How does a binder grip a surface that mixes acidic loops, exposed backbone and hydrophobic helix side chains? That is the problem posed by this site on an anti-sigma factor antagonist from Actinomycetes, and the binder here is a nanobody. All structures and outcomes below are predicted by computation, and none has been checked by experiment.

Target sequence: MTEPDLTVDQQIHEAGPVLLKVTGELDHHTAPRLTQALEDIHLSPGTALVVDLCDLTYCDSTGITVLVTAYQRAEAAGSSFSLAGLGRDLTRMFQTVGLDQVFALHPTTDAAVAAVRH

Starting nanobody: QLQLVESGGGLVQAGGSLRLSCTASGRTNHMGWFRQGPGKEREFVALIRRRRGSTYYADSVKGRFTISRDNAKNTLYLQMNSLKSEDTAVYYCAAARLVILGYFPADYWGKGTRVTVSS

Modelled complex:
Amino acid sequence: MTEPDLTVDQQIHEAGPVLLKVTGELDHHTAPRLTQALEDIHLSPGTALVVDLCDLTYCDSTGITVLVTAYQRAEAAGSSFSLAGLGRDLTRMFQTVGLDQVFALHPTTDAAVAAVRH
Amino acid sequence: QLQLVESGGGLVQAGGSLRLSCTASGRTNHMGWFRQGPGKEREFVALIRRRRGSTYYADSVKGRFTISRDNAKNTLYLQMNSLKSEDTAVYYCAAARLVILGYFPADYWGKGTRVTVSS
């Protein structure tokens, strides 16, 4: 059995936020799996979604579009949305393309959860 | 510590062919080739993704070079055809954990193998 190109694991942090861990390669072939996982999450005022990218190994413009769409859904619903697990390299790349002006970026899920006032 | 060892460089006449190999000491994600010509900055040549095997080439080598990999052997290849004098360079094997929006920020580098194309 071959490993899937992308896995998405959902958990509820004990402090309340939904954690969504994305592992592998995010592109136009795998984007529907992440889109479905994101659409299955209920967003409302007082909810928080943290997407953990620490094991992301590939991302193209389709993948970025999925994340931006999820951010926009969260903003419209009055919930918080942030990205976590960015190492130095991923953070630098997001800054290079201006994505740090869109997303709240945190080094760890714990830091992202701590930043959420819930 | 991942190590990358290139081989297959040498002297070849213009129009000729050469195949480079790079053996990694362990499992890698994305792999690629860079080159540095005399008096020039190091430049991207090609990369290949681990999972899908998708390939990307610099415009200057497209149609002439083919990158491939054997994940079971941790080995990367570069088949270079229709070689030109401007292909003369030290060729470096590179590995990266992450590729995003066309950026290949290599985490590991080989020591390089010299390719000289004579007219």
């Amino acid at each position: 059995m071959t490993e899937p190109d992308l896995t998405v694991d959902q958990q509820i942090h004990e402090a309340g936020p939904v954690l969504l861990k994305v592992t592998g390669e995010l592109d136009h072939h795998t984007a529907p799996r992440l889109t479905q996982a994101l659409e299955d999450i209920h967003l409302s005022p007082g909810t928080a979604l943290v997407v953990d990218l620490c094991d992301l190994t590939y991302c193209d413009s389709t993948g970025i579009t999925v994340l931006v769409t999820a951010y926009q859904r969260a903003e419209a619903a009055g919930s918080s949305f942030s990205l976590a697990g960015l190492g130095r390299d991923l953070t630098r790349m997001f800054q290079t393309v201006g994505l740090d002006q869109v997303f709240a970026l945190h080094p760890t899920t714990d830091a992202a959860v701590a930043a959420v006032r819930h | 510590q991942l190590q990358l060892v290139e081989s297959g460089g040498g002297l070849v006449q213009a129009g000729g062919s050469l195949r480079l190999s790079c053996t990694a000491s362990g499992r890698t994600n994305h792999m690629g080739w860079f080159r540095q010509g005399p008096g020039k900055e190091r430049e991207f040549v090609a990369l290949i993704r681990r999972r899908r095997g998708s390939t990307y080439y610099a415009d200057s080598v497209k149609g002439r070079f083919t990158i491939s990999r054997d994940n079971a052997k941790n080995t990367l290849y570069l088949q270079m055809n229709s070689l030109k004098s401007e292909d003369t360079a030290v060729y470096y094997c590179a590995a990266a954990r992450l590729v995003i929006l066309g950026y290949f920020p290599a985490d590991y580098w080989g020591k390089g193998t010299r390719v000289t194309v004579s007219s």

Numbering is sequential along each chain, not an antibody scheme. Replacements are always in the binder, and each variant is compared with the running best, initially the starting nanobody.

Problem. What follows from R to K at position 97 and Y to L at position 103?

Solution. The variant is predicted to bind more weakly. K97 keeps the charge but loses arginine's hydrogen bond to the backbone of target L56, while L103 only grazes target M93, against which tyrosine packs. Either replacement could be responsible.

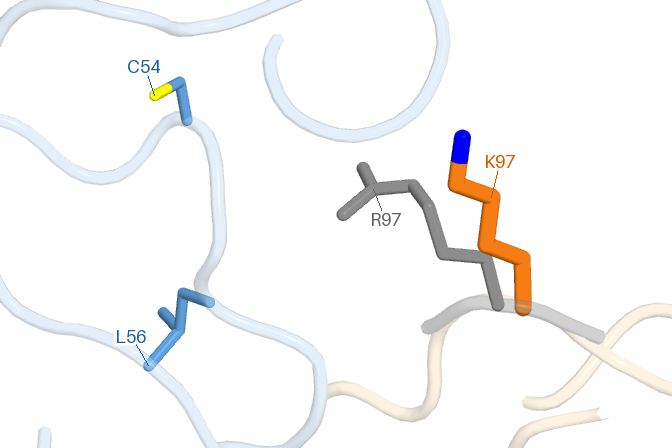
R to K at position 97 near target C54 and L56, with the old side chain gray, the new orange and target residues blue. The close-ups each come from a single predicted structure, whose polar contacts are dashed; the description keeps to bonds found in a majority of the models.

Problem. How does N to D at position 29 fare with L to V at position 98?

Solution. The pair is predicted to be neutral. Position 29 stays peripheral, and the shorter V98 retains target T57 but loses L90. Binder R97's hydrogen bond also disappears, suggesting that neither lost contact is essential.

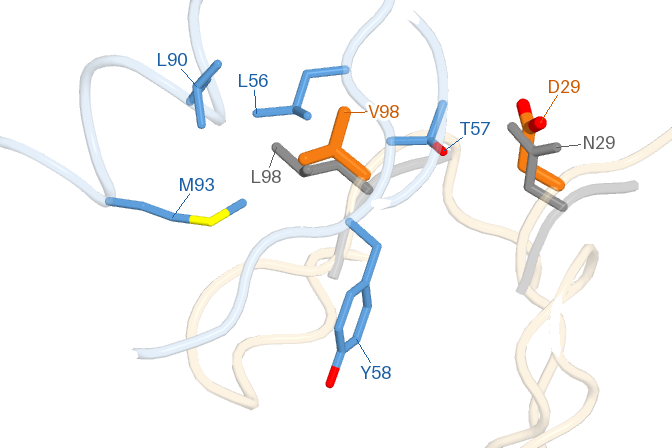
N to D at position 29 and L to V at position 98, with target T57 and L90.

Problem. What about R to F at position 97 and V to Y at position 99?

Solution. Much weaker binding is predicted. F97 trades the hydrogen bond for packing against target D55 and T57. Y99 preserves the backbone pairing with target T57 and C59, though binder L101 loses target S61. These modest shifts leave the size of the penalty unexplained.

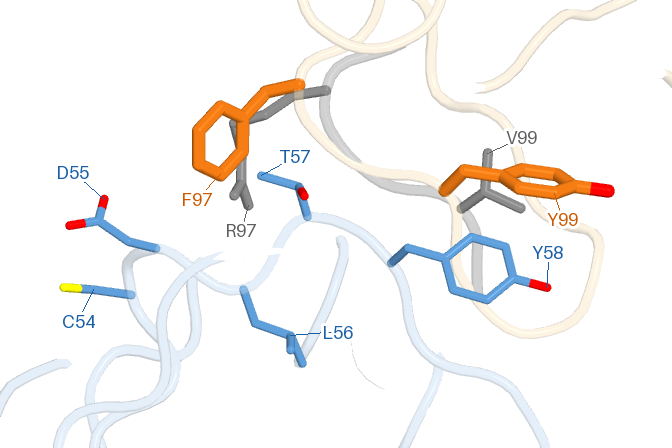
R to F at position 97 and V to Y at position 99, with target D55, T57 and Y58.

Problem. What do N to S at position 29 and H to T at position 30 do?

Solution. Predicted binding is about unchanged. T30 lacks histidine's hydrogen bond to the backbone of target T57 and its packing against Y58. New contacts may compensate: S29 rests against target T57, and binder R50 forms a salt bridge with target E3.

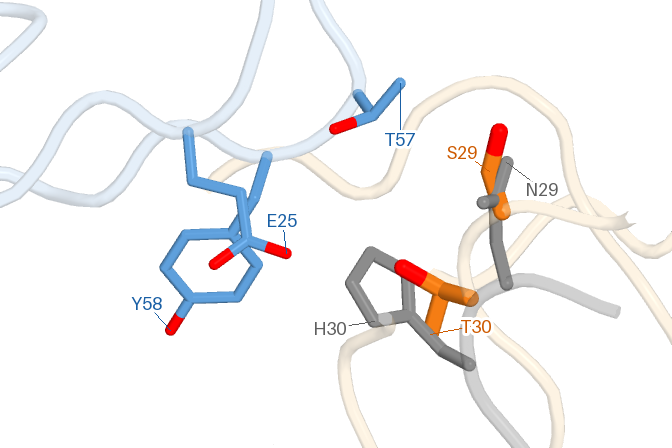
N to S at position 29 and H to T at position 30, with target T57 and Y58.

Problem. What comes of R to E at position 49 and R to W at position 97?

Solution. This is predicted to be strongly deleterious, and no reliable bound arrangement emerges. Binder R49 forms salt bridges with target E25 and D27, so glutamate plausibly turns attraction into repulsion. The bulky W97 may contribute too.

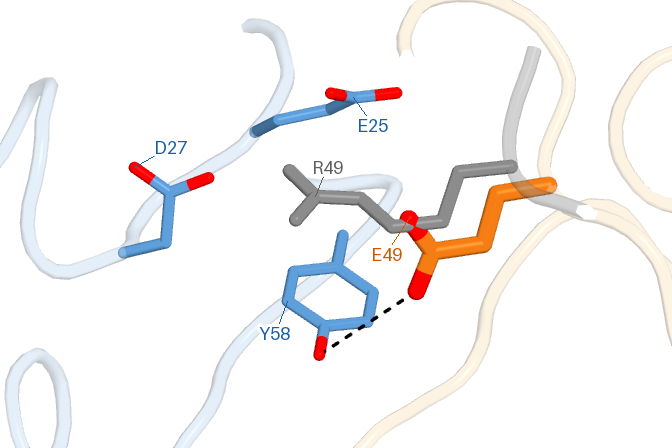
R to E at position 49, with target E25, D27 and Y58.

Problem. How do R to H at position 51 and I to D at position 100 compare?

Solution. The variant is predicted to bind much more weakly and cannot be placed with confidence. Binder R51 pairs with target E3, while I100 nestles among target C59, L90, M93 and F94. Burying a carboxylate there is probably costly, although the two effects are not separated.

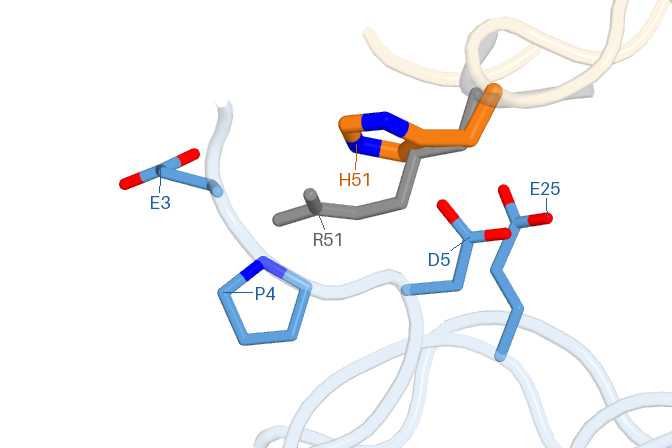
R to H at position 51, overlaid on the earlier design's pose, with target E3, P4, D5 and E25.

Problem. What does R to K at position 51 do alone?

Solution. It is predicted to be neutral. Lysine touches target D5 but gives up the salt bridge to E3 and the hydrogen bond to P4's backbone. Those bonds appear dispensable, at least while the positive charge remains.

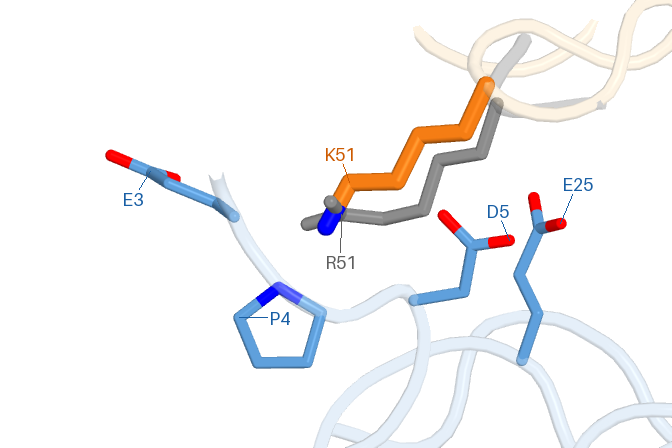
R to K at position 51, with target E3, P4 and D5.

Problem. And R to K at position 51 with R to Q at position 97?

Solution. Weaker binding is predicted. K51 lies against target E25, and Q97 merely brushes target T57. Since K51 alone is tolerated, Q97 is the likelier cause, though losing the hydrogen bond to target L56 cannot be the whole reason, as an earlier neutral variant loses it too.

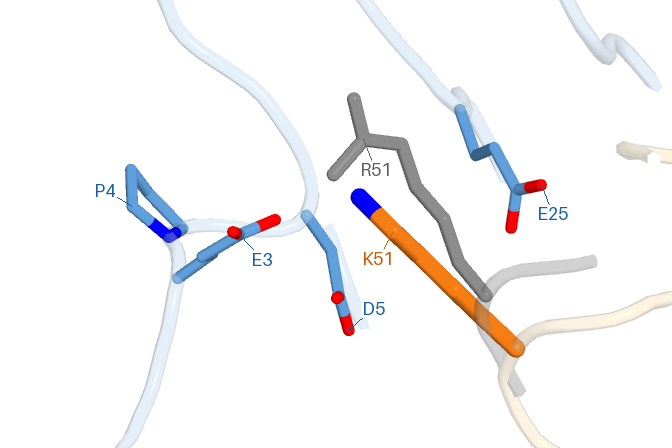
R to K at position 51, with target E3, D5 and E25.

Problem. What follows from R to Y at position 97 and D to I at position 107?

Solution. The pair is predicted to be strongly deleterious. I107 removes a negative charge near target D89, which in principle should help. However, Y97 packs against target T57 instead of bonding to L56, and binder H30 loses target Y58. Every variant with an aromatic at 97 fares badly, hinting that rings fit poorly there.

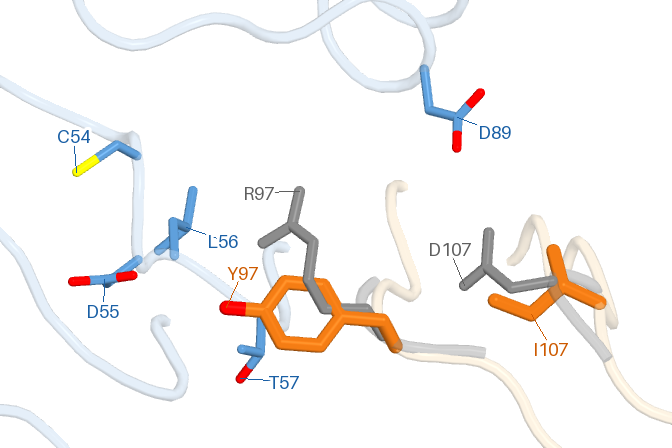
R to Y at position 97 and D to I at position 107, with target L56, T57 and D89.

Problem. What about L to S at position 98 and F to I at position 104?

Solution. This variant is predicted to bind much more tightly and becomes the running best. Serine gives up leucine's contact with target L90 but hydrogen-bonds to the backbone of L56. Binder R97 switches from that backbone to a salt bridge with target D55. A small polar residue may suit this loop edge, but position 104, despite making no persistent target contact, could matter through loop shape.

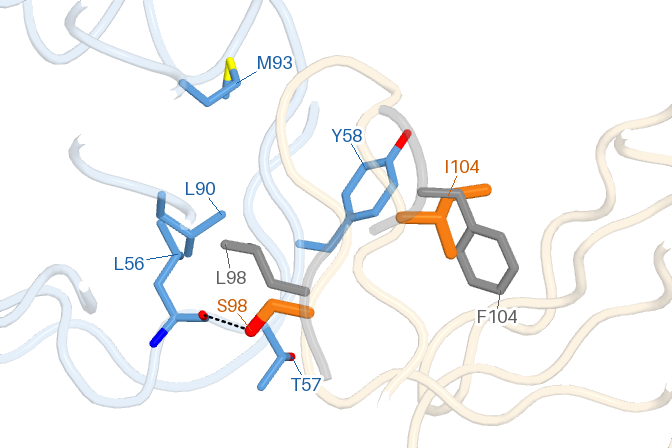
L to S at position 98 and F to I at position 104, with target L56, T57 and L90.

Problem. What does R to W at position 50 do?

Solution. Little change in binding is predicted, so it is not kept. Arginine only skims target E25, and tryptophan finds no stable partner. Nearby gains and losses, such as binder H30 moving its packing to target Y58, apparently balance.

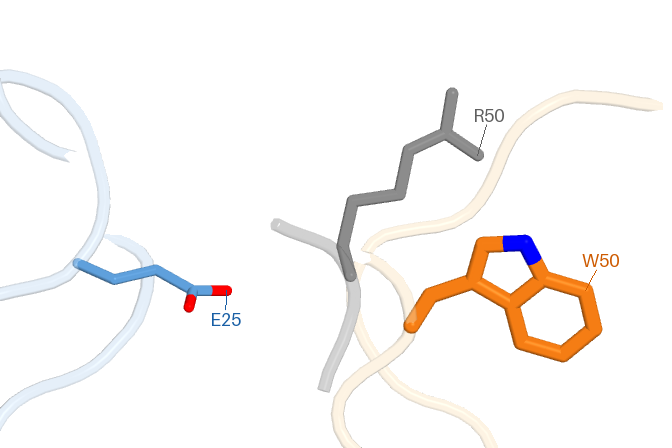
R to W at position 50, with target E25.

Problem. How do P to L at position 105 and A to I at position 106 fare?

Solution. They are predicted to be beneficial, and both join the running best. L105 packs against target D89, which proline scarcely reaches, and binder I100 gains target L56. Position 106 makes no lasting contact. The added packing may outweigh the loss of binder R97's salt bridge and S98's hydrogen bond.

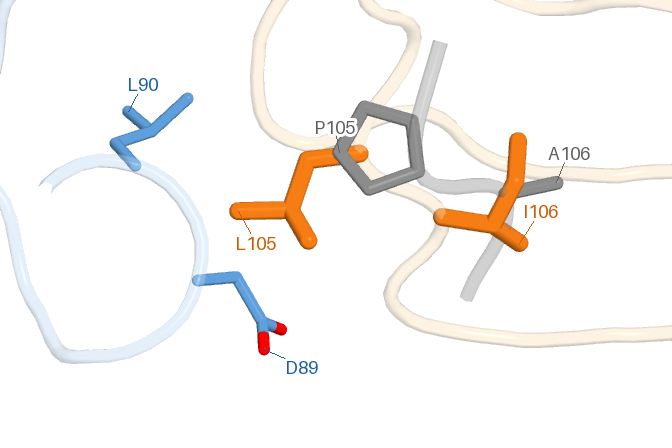
P to L at position 105 and A to I at position 106, with target D89 and L90.

Problem. What does R to W at position 50 do in this background?

Solution. Now tighter binding is predicted, and W50 is carried forward. It still has no steady partner, but binder H30 gains target Y58 and binder Y103 gains target D89. The effect seems indirect and dependent on context, and the contacts do not fully explain it.

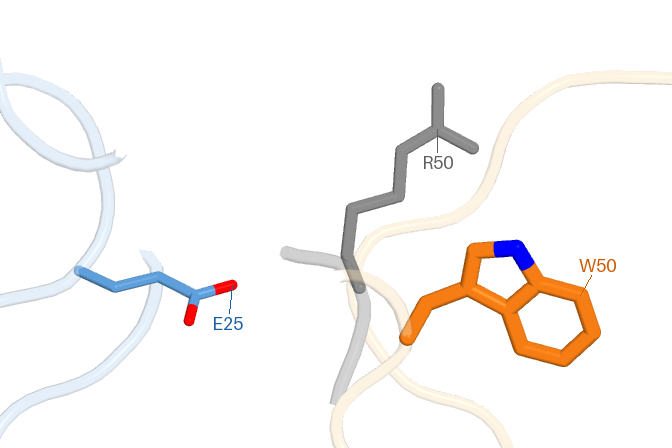
R to W at position 50, with target E25.

Problem. What comes of R to Y at position 49 and I to Y at position 100?

Solution. Predicted binding is far weaker, with no dependable pose. Y49 cannot make arginine's salt bridges to target E25 and D27. Y100 may also be too large for the space isoleucine fills among target L56, Y58, C59, L90 and M93.

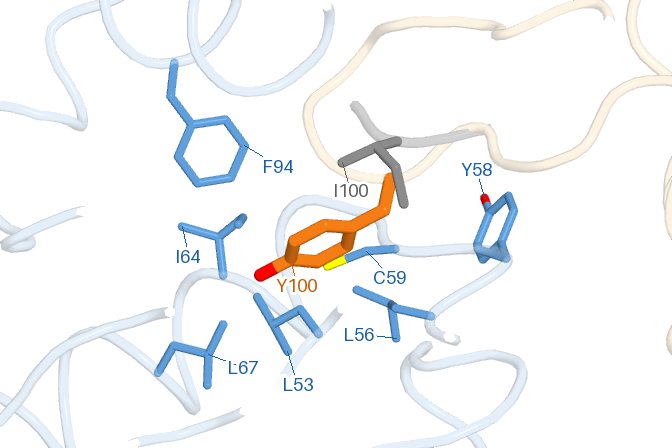
I to Y at position 100, overlaid on the earlier design's pose, with target L56, Y58, C59 and F94.

Problem. How about H to F at position 30 and V to I at position 99?

Solution. The combination is predicted to be strongly deleterious. F30 packs against target E25, T57 and Y58 but cannot make histidine's hydrogen bond, while I99 keeps valine's backbone pairing. Since the T30 variant loses that bond harmlessly, added bulk at either position is a possible cause.

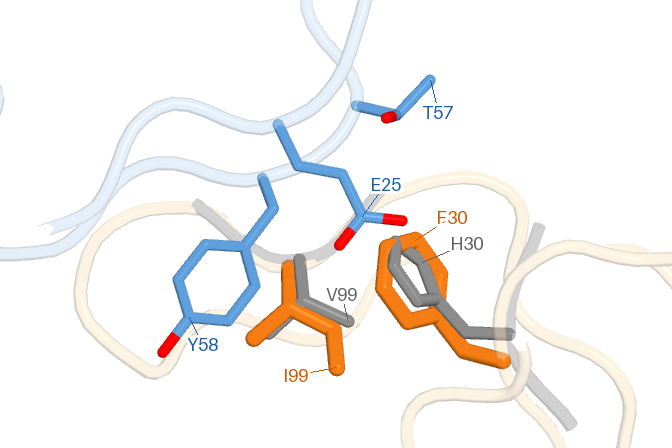
H to F at position 30 and V to I at position 99, with target E25, T57 and Y58.

Problem. What follows from Y to T at position 103 and L to P at position 105?

Solution. The variant is predicted to bind much more weakly. T103 keeps target L90 and M93 but loses D89, which P105 still touches. Farther away, binder R51 loses contacts with target E3 and P4. Less coverage of the helix and a stiffer loop may shift the whole fit.

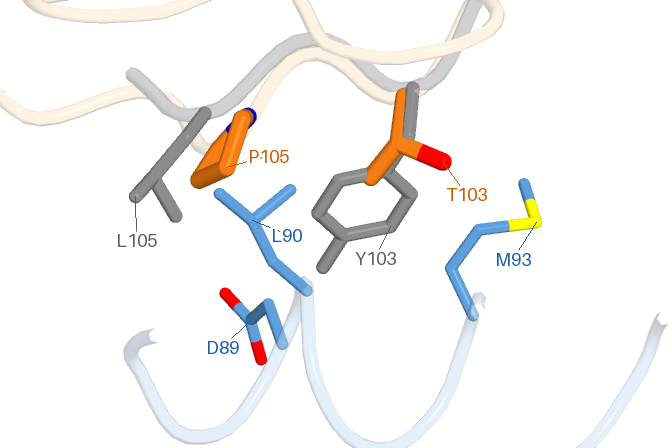
Y to T at position 103 and L to P at position 105, with target D89, L90 and M93.

Problem. What do R to I at position 49 and I to V at position 100 do?

Solution. They are predicted to be deleterious. I49 keeps target Y58 but forfeits both salt bridges, and the smaller V100 retains target C59, L90 and M93 while losing L56 and Y58. Both losses plausibly count.

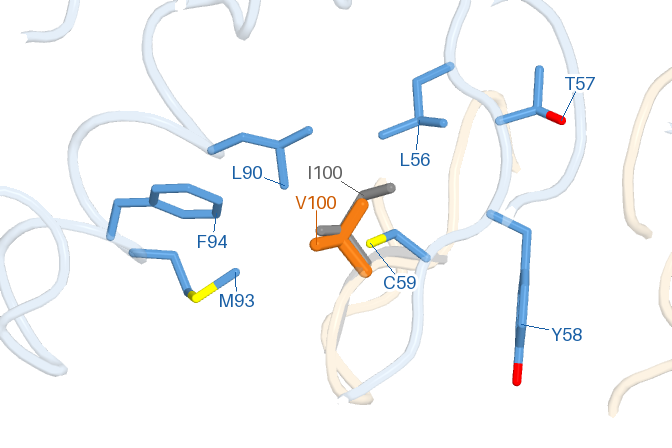
I to V at position 100, with target L56, Y58, C59, L90 and M93.

Problem. How do R to S at position 49 and Y to W at position 103 fare?

Solution. Much weaker binding is predicted. S49 hardly reaches target E25, losing the salt bridges and the Y58 packing alike. W103 retains target M93 but not D89 or L90, so a larger ring does not ensure more contact.

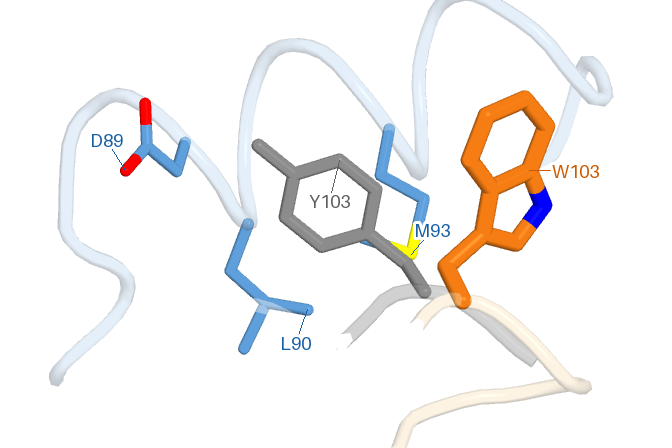
Y to W at position 103, with target D89, L90 and M93.

Problem. What about R to E at position 49 and Y to G at position 56?

Solution. This is predicted to be strongly deleterious, leaving the binding mode uncertain. E49 would face the like charges of target E25 and D27, and glycine removes the side chain that hydrogen-bonds to target Y58.

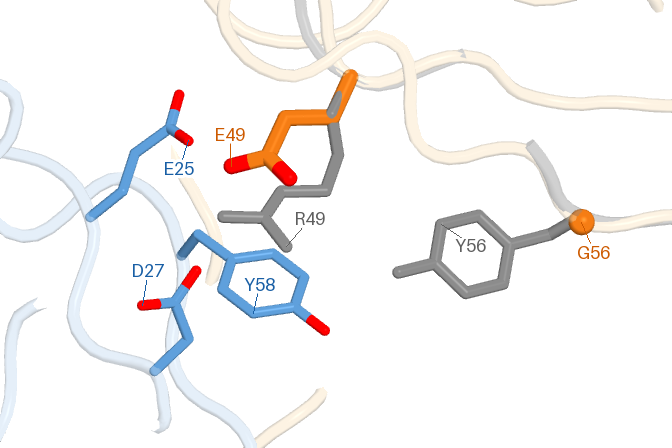
R to E at position 49 and Y to G at position 56, overlaid on the earlier design's pose, with target E25, D27 and Y58.

The overall best design carries W50, S98, I104, L105 and I106. It is predicted to bind much more tightly than the start, through a confidently modelled interface.

Final sequence: QLQLVESGGGLVQAGGSLRLSCTASGRTNHMGWFRQGPGKEREFVALIRWRRGSTYYADSVKGRFTISRDNAKNTLYLQMNSLKSEDTAVYYCAAARSVILGYILIDYWGKGTRVTVSS

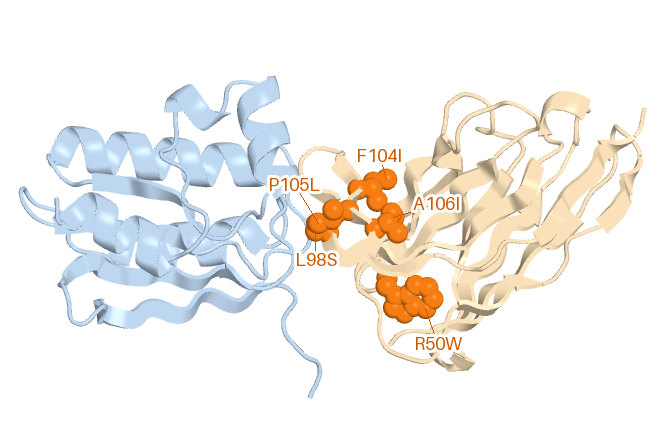
The final complex, with the target pale blue, the binder pale orange and side chains that differ from the start as orange spheres.

The predictions favor a binder that meets each part of this site with matching chemistry. Positive side chains at binder positions 49, 51 and 52 face target E3, D5, E25 and D27, with arginine preferred at 49 and lysine tolerated at 51. Binder V99 and L101 pair with the target backbone at T57 and C59, while binder H30 and Y56 engage target Y58. A medium-sized hydrophobic residue, isoleucine, suits position 100, and binder Y103 and L105 cover the helix around target D89. Serine at 98 is favored together with I104.

The predictions disfavor removing binder R49 or R97, placing a charge or ring at 100, and adding bulk at 30 or 99, though these warnings all rest on paired replacements.